The face of a β-sheet poses an awkward problem of recognition. Its nonpolar side chains lie among hydroxyls and charges on a fairly open surface, and a partner must cover the former while leaving the latter hydrogen-bonded or in water. Here such a face belongs to the phosphocarrier protein HPr from Bacillota, and the partner is an antibody Fv.

Target sequence: MKSRTYTIQNSIGLHARPAALFVKQATEFDAKIKVLKDSKEADAKSIISIMALGAKKGTDIMITADGPDDEKAIDALIKLLDSFTD

Starting design: VH: QVQLQESGPGLVKPSETLSLTCTVSGYSLRGINYWGWIRQPPGKGLEWIGSIVVRISTYYNPSLKTRVTISVDTSKNQFSLKLSSVTAADTAVYYCARGRPPNPKKYNINHGAFDIWGQGTMVTVSS VL: QSALTQPPSASGSPGQSVTISCTGTSSDVGDYDYVSWYQQHPGKAPKLMIYEVSKRPSGVPDRFSGSKSGNTASLTVSGLQAEDEADYYCSSVDSKLRVVFGGGTKLTVL

This is the structural model for those sequences.
Amino acid sequence: MKSRTYTIQNSIGLHARPAALFVKQATEFDAKIKVLKDSKEADAKSIISIMALGAKKGTDIMITADGPDDEKAIDALIKLLDSFTD
Amino acid sequence: QVQLQESGPGLVKPSETLSLTCTVSGYSLRGINYWGWIRQPPGKGLEWIGSIVVRISTYYNPSLKTRVTISVDTSKNQFSLKLSSVTAADTAVYYCARGRPPNPKKYNINHGAFDIWGQGTMVTVSS
Amino acid sequence: QSALTQPPSASGSPGQSVTISCTGTSSDVGDYDYVSWYQQHPGKAPKLMIYEVSKRPSGVPDRFSGSKSGNTASLTVSGLQAEDEADYYCSSVDSKLRVVFGGGTKLTVL
């Protein structure tokens, strides 16, 4: 299991197309992936769960991945988050 | 230099709430890090009570989960422990501790690795 | 949540090596690399000696080493010195990121 913190930098956060892209990327990995914010937990493979998290610009989150491809999942998701520009 | 100091009453009556505060100097609680409470009954081993990743999540020992609350006051650079409905079994030395700081080139949170501890404070539960 | 299993005591002569075991399950020690070791002298707070199975914090001498095989982690203290006489605790983390400690091992230097 690996975990990494991230501060959301894009203006709309994990909503709309950024959320859809994040969930799509997460489903490519076997690991169980969660996003934690403010004592709430979202399944990274569920668009409804991710959007309900309410992660916007300046929000601190933690991504956890538990499984054989945990490092690859974390690296890919952080790279994807960094690619969200506004 | 980072220092942690526990404070609170050393004597608590049964059924009341044990309340402790950890004051942190030399390191900001506004940063994302891992902070814990650990206790040790006299002559016994270490027991993890709970931990907090500030603004992200709180984790509790399942055996204590219904009675324990960990909270943070970033303006005072303090984090606190409340343990309700105490009994003699809650008599222990209580430690606050800091988890190792994130490594930005690796995975950030080193869960369960407490690198700085307070001195500990003895709390006795007695009538 | 189950405590990790450590021998209650261990001993060695000065200059020798001693290994302390810490046995958990596949769902903590086995699956995850969050094994830590703490040294505690009487009346003192614990001191982190090893983290992430085998890493040493700054200021911990290299005669302290950690390893893991299957569900068992090990702390080895080589070049044993009188000041190494202390209680030693292992810890690990489970799949829900909850910390579990071992029962402790009293190390005696003969």

Binder residues carry H: for the heavy chain or L: for the light, target residues have no prefix, and numbering is sequential along each chain. All structures and effects on binding are computed rather than measured.

At the start, CDR-H2 lies against L36, the D38–S39 loop and the strand from D60 to M62. CDR-H1 and CDR-H3 meet the sheet around T5, and the light chain gathers around M1. Each round tests a substitution against the reference, the best design so far.

## Round 1: H:R55K

The predicted affinity of the H:R55K variant, set against the starting design, comes out about even. Like arginine, lysine forms a salt bridge with D60 and a backbone hydrogen bond with D38, so either cation appears to serve. The reference keeps arginine.

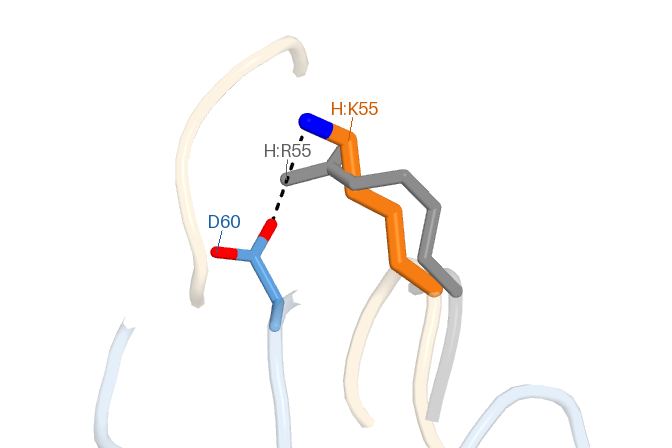
H:R55K beside D60, with the old side chain in gray, the new one in orange and the target in blue. Throughout, dashed lines are the polar contacts of just the one model drawn; the description keeps to bonds found in a majority of the models.

## Round 2: H:I56E

With H:I56E, the complex is predicted to form far less readily. Isoleucine rests against T5, L36, D60, I61 and M62 while its backbone pairs with D38 and S39. The variant cannot be placed reliably, but a likely difficulty is burying a carboxylate among nonpolar groups and next to D60. Isoleucine stays.

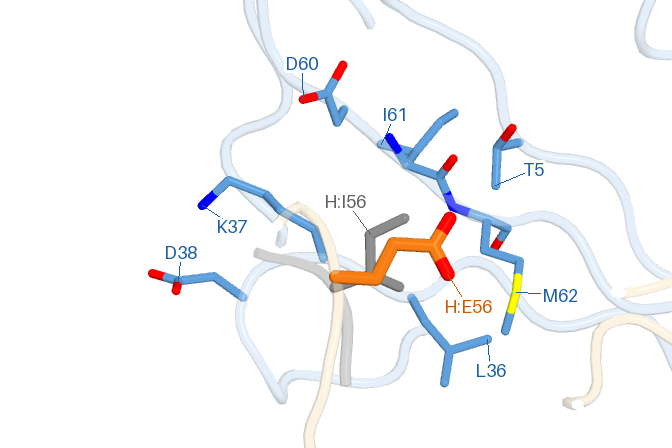
H:I56E, laid onto the earlier design's pose, among T5, L36, D38, D60, I61 and M62.

## Round 3: L:L97Y

The computed effect of L:L97Y on binding is essentially null. In CDR-L3, tyrosine keeps leucine's contact with M1 and reaches T64; elsewhere L:Y34 settles against M1 and the H:P104 backbone hydrogen-bonds to R4. These additions bring no evident advantage, and leucine is retained.

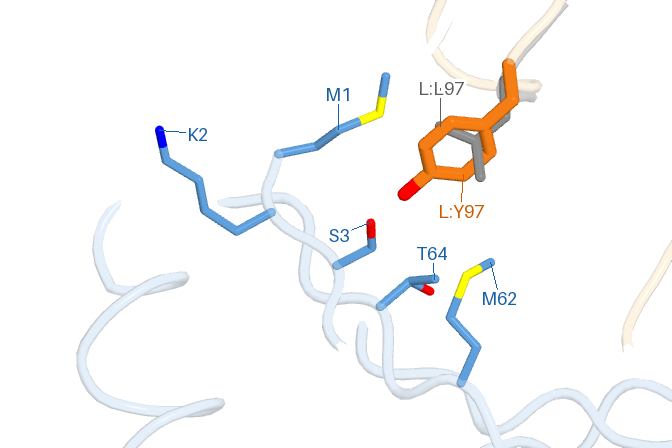
L:L97Y with M1, K2, S3, M62 and T64.

## Round 4: H:Y107G

When H:Y107G is introduced, the modelled complex is tighter. The CDR-H3 tyrosine only grazes S3, and glycine only grazes S3, R4 and T5, but neighbouring H:N108 gains a hydrogen bond to E71 on a target helix. Glycine may let the loop bend so that its neighbour is better placed. This variant becomes the reference.

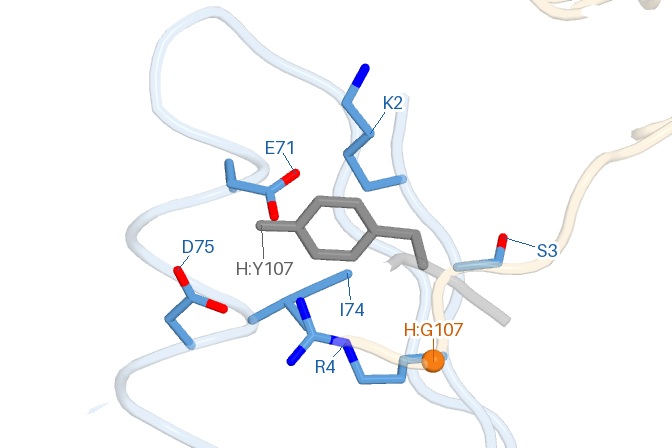
H:Y107G with K2, S3, R4, E71, I74 and D75.

## Round 5: L:D94E

In predicted affinity, the L:D94E variant is roughly level with the reference. Both acids make only glancing contact with M1, so the extra methylene seems to find nothing to engage. Aspartate remains.

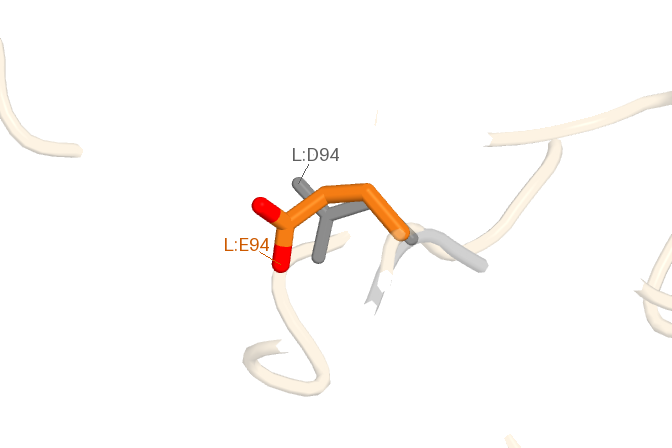
L:D94E, with no target residue near enough to be drawn.

## Round 6: L:Y34N

After L:Y34N, the complex is expected to form far less readily. In the reference, this CDR-L1 tyrosine both lies against M1 and hydrogen-bonds to its backbone. Asparagine scarcely reaches M1, and H:I56 also loses its contact with T5. The amide can donate a hydrogen bond but is probably too short to replace the phenol, so tyrosine is kept.

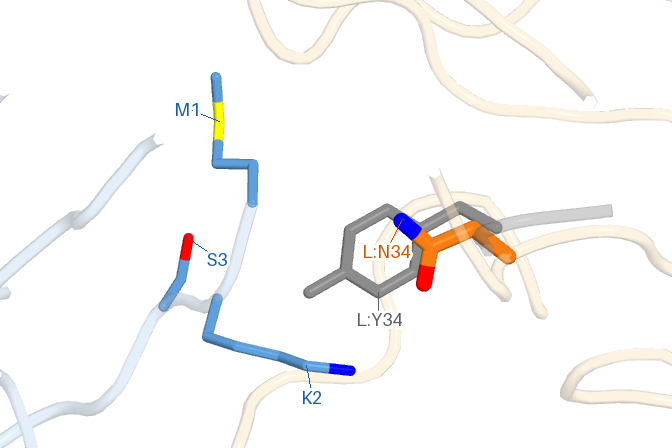
L:Y34N beside M1, K2 and S3.

## Round 7: L:Y34V

For L:Y34V, the predicted effect on binding is strongly unfavorable. Valine has neither the ring nor the hydroxyl that tyrosine presents to M1, and the variant has no dependable pose from which to read contacts. A small nonpolar group appears no better a replacement than a small polar one. The reference stands.

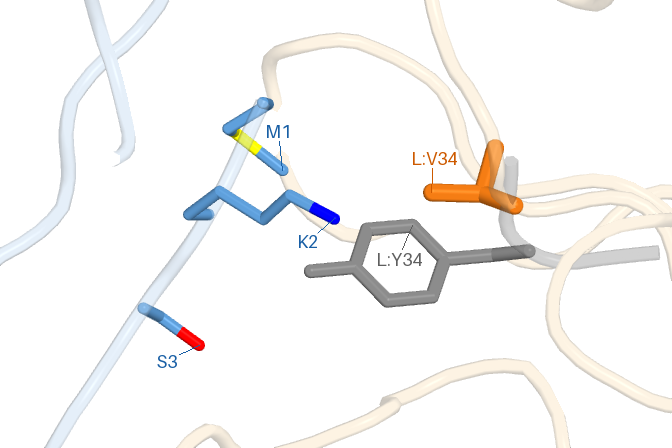
L:Y34V with M1, K2 and S3.

## Round 8: H:S57A

Introducing H:S57A makes the modelled complex tighter. Serine lightly brushes L36, S39 and M62, and alanine only L36 and S39, so the contacts do not explain the gain. Possibly it helps to remove a hydroxyl that would otherwise shed water beside nonpolar side chains. Alanine joins H:G107 in the reference.

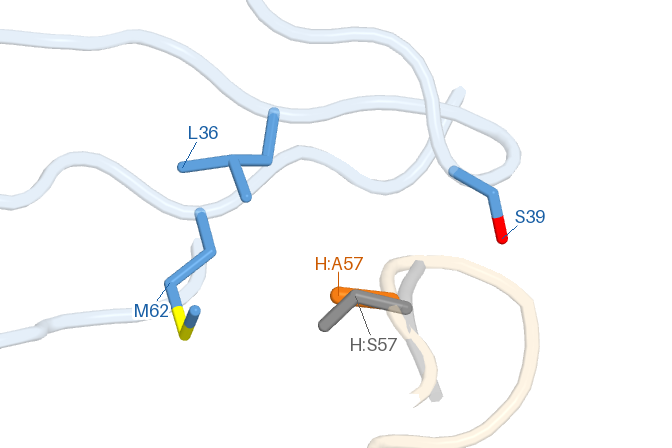
H:S57A near L36, S39 and M62.

## Round 9: H:I32V

Set against the new reference, the H:I32V variant comes out about even in computed affinity. Both β-branched residues rest on T5 and D60 from CDR-H1, suggesting that isoleucine's extra carbon contributes little. The substitution is not carried forward.

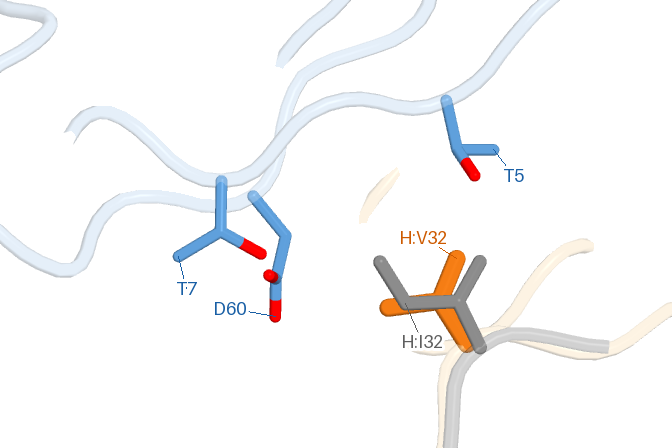
H:I32V with T5, T7 and D60.

## Round 10: H:Y59F

With H:Y59F, the complex is predicted to form more readily. Tyrosine merely skims L36 and M62, whereas phenylalanine sits against both. Without its hydroxyl, the ring can presumably settle onto this nonpolar patch at a lower cost in desolvation. The gain comes although H:R55 loses its backbone hydrogen bond with D38 and H:H111 its packing against S3. Phenylalanine enters the reference.

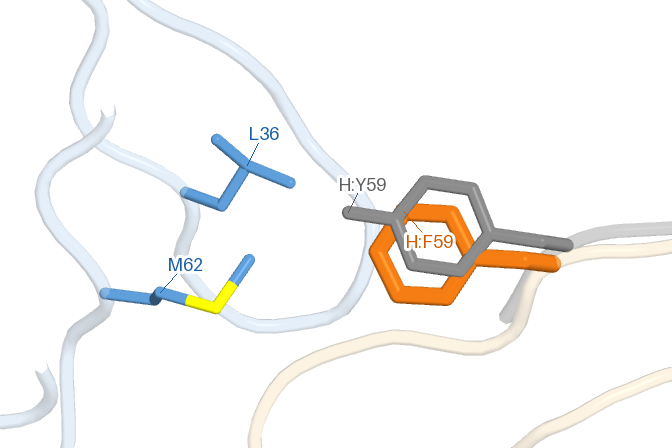
H:Y59F beside L36 and M62.

## Round 11: L:D33V

The computed effect of L:D33V on binding is unfavorable. Neither residue keeps a steady contact with the target, but adjacent L:Y32 shifts. It gives up its packing against M1 and its hydrogen bond to D66 for a backbone hydrogen bond with M1 and contact with G67 and P68. H:I109 also parts from M62. Aspartate, which is retained, may help set the shape of CDR-L1.

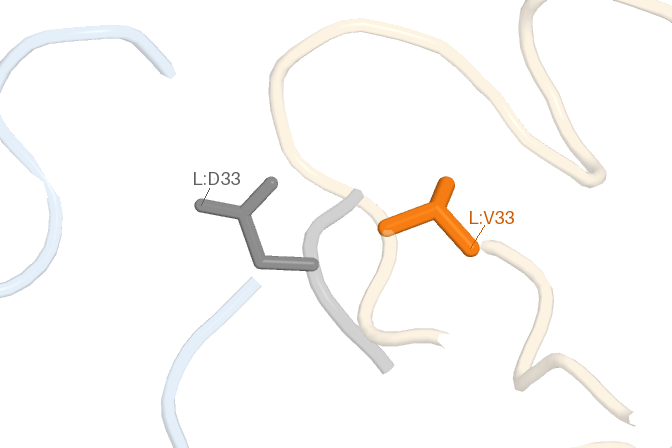
L:D33V, with the old binder laid onto the new pose and no target residue close enough to draw.

## Round 12: L:Y34D

When L:Y34D is introduced, the modelled complex is weaker. Aspartate hardly meets M1, losing both the packing and the hydrogen bond, and H:I109 again leaves M62. As with asparagine and valine, the likely deficit is the reach and surface of the phenol ring. Tyrosine stays.

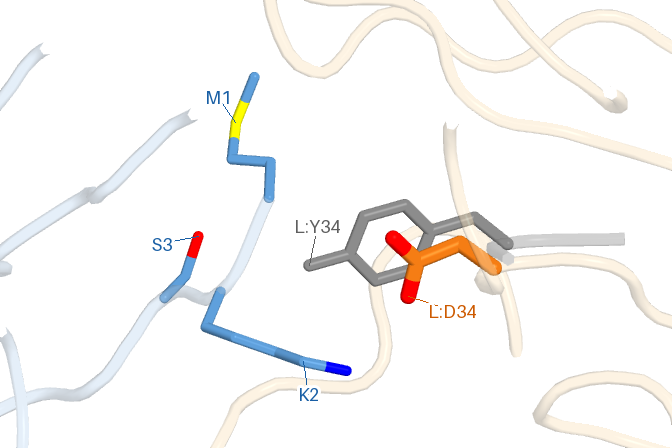
L:Y34D near M1, K2 and S3.

## Round 13: L:L97Y

Tried on the present reference, the L:L97Y variant again comes out about even in predicted affinity. Where leucine meets only M1, tyrosine now also covers L36, M62 and T64 and hydrogen-bonds to T64. H:I109 and H:H111 gain packing against S3, but H:F59 loses M62. The two rings may compete for that methionine, though tyrosine also brings no benefit in round 3, without H:F59. Leucine is kept.

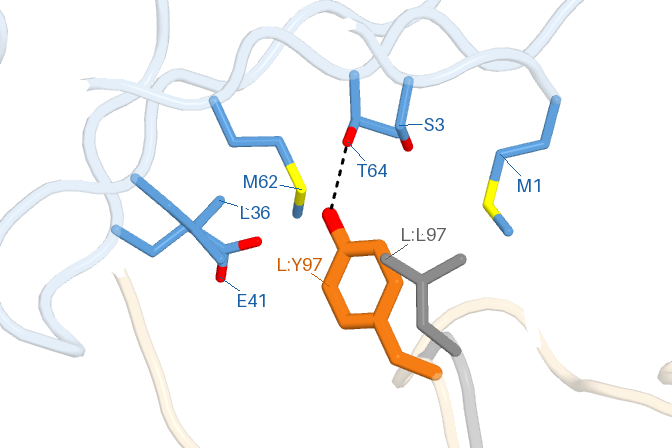
L:L97Y among M1, S3, L36, E41, M62 and T64.

## Round 14: H:I56L

After H:I56L, the complex is expected to form far less readily. Leucine keeps T5, D60, I61 and the backbone bond with S39, but loses L36, M62 and the backbone bond with D38. H:F59 also leaves L36 and H:H111 leaves M62, although H:V53 picks up M62. Since the two side chains are isomers, shape appears to matter here as well as nonpolar character. Isoleucine is retained.

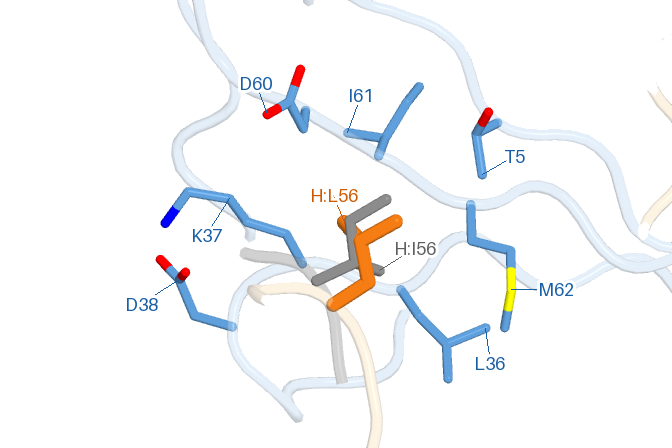
H:I56L among T5, L36, K37, D38, D60, I61 and M62.

## Round 15: L:Y32D

L:Y32D has an unfavorable predicted effect on binding. Tyrosine lies across M1 and D66 and hydrogen-bonds to the latter; aspartate only grazes M1 and, being an anion, is a poor partner for D66. H:I109 loses M62 as well. A new salt bridge between L:D33 and K2 apparently does not compensate, and the reference is unchanged.

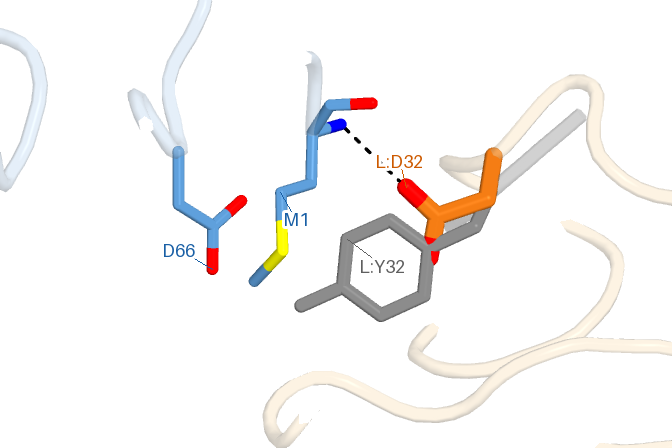
L:Y32D beside M1 and D66.

## Round 16: H:K106G

When H:K106G is introduced, the modelled complex is about as tight as before. Lysine hydrogen-bonds to R4 through its own backbone, whereas glycine makes only slight contact there. Neither that bond nor the charge seems to count for much on balance. Lysine remains.

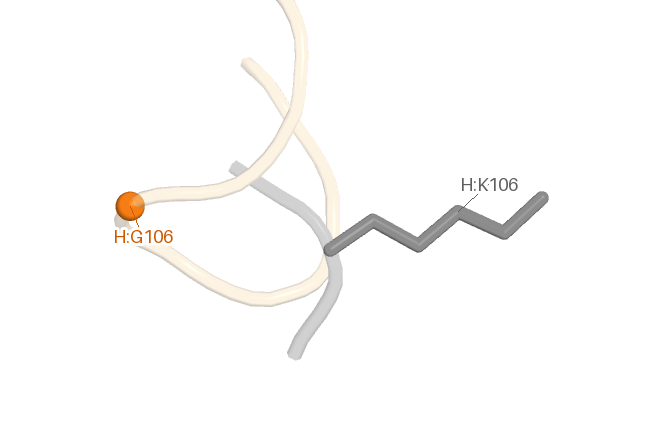
H:K106G, with the old binder laid onto the new pose and no target residue within drawing range.

## The resulting design

The best design is the reference established in round 10. It carries H:Y107G, H:S57A and H:Y59F, has a confidently modelled interface, and is predicted to bind far better than the start.

Final design: VH: QVQLQESGPGLVKPSETLSLTCTVSGYSLRGINYWGWIRQPPGKGLEWIGSIVVRIATFYNPSLKTRVTISVDTSKNQFSLKLSSVTAADTAVYYCARGRPPNPKKGNINHGAFDIWGQGTMVTVSS VL: QSALTQPPSASGSPGQSVTISCTGTSSDVGDYDYVSWYQQHPGKAPKLMIYEVSKRPSGVPDRFSGSKSGNTASLTVSGLQAEDEADYYCSSVDSKLRVVFGGGTKLTVL

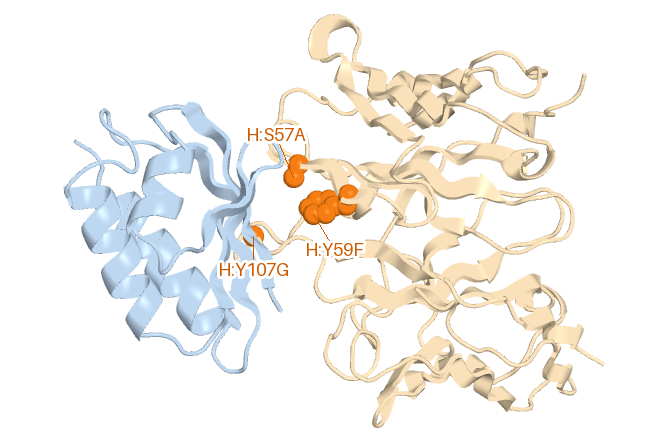
The whole final complex, with the target in pale blue, the binder in pale orange and the side chains that differ from the start as orange spheres.

## What the site asks of a binder

The predictions favor two anchors. One is isoleucine at H:56, fitted among T5, L36, D60, I61 and M62 with its backbone paired to D38 and S39. The other is the pair of tyrosines at L:32 and L:34, which lie against M1 and hydrogen-bond to D66 and the M1 backbone, respectively. In CDR-H3, H:I109 and H:H111 engage S3 and M62, and H:N108 bonds to R4 and E71, though no substitution tests these three directly.

Around the anchors, the predictions favor trimming residues that make little contact: phenylalanine at H:59 to cover L36 and M62, alanine at H:57 and glycine at H:107. They tolerate either arginine or lysine at H:55 opposite D60, and either isoleucine or valine at H:32.

The changes to avoid, on the same computed evidence, are an acid or altered branching at H:56, short side chains in place of the light-chain tyrosines, and valine for L:D33, which seems to matter without steadily touching the target. Added contact, as tyrosine at L:97 shows, does not by itself raise predicted affinity.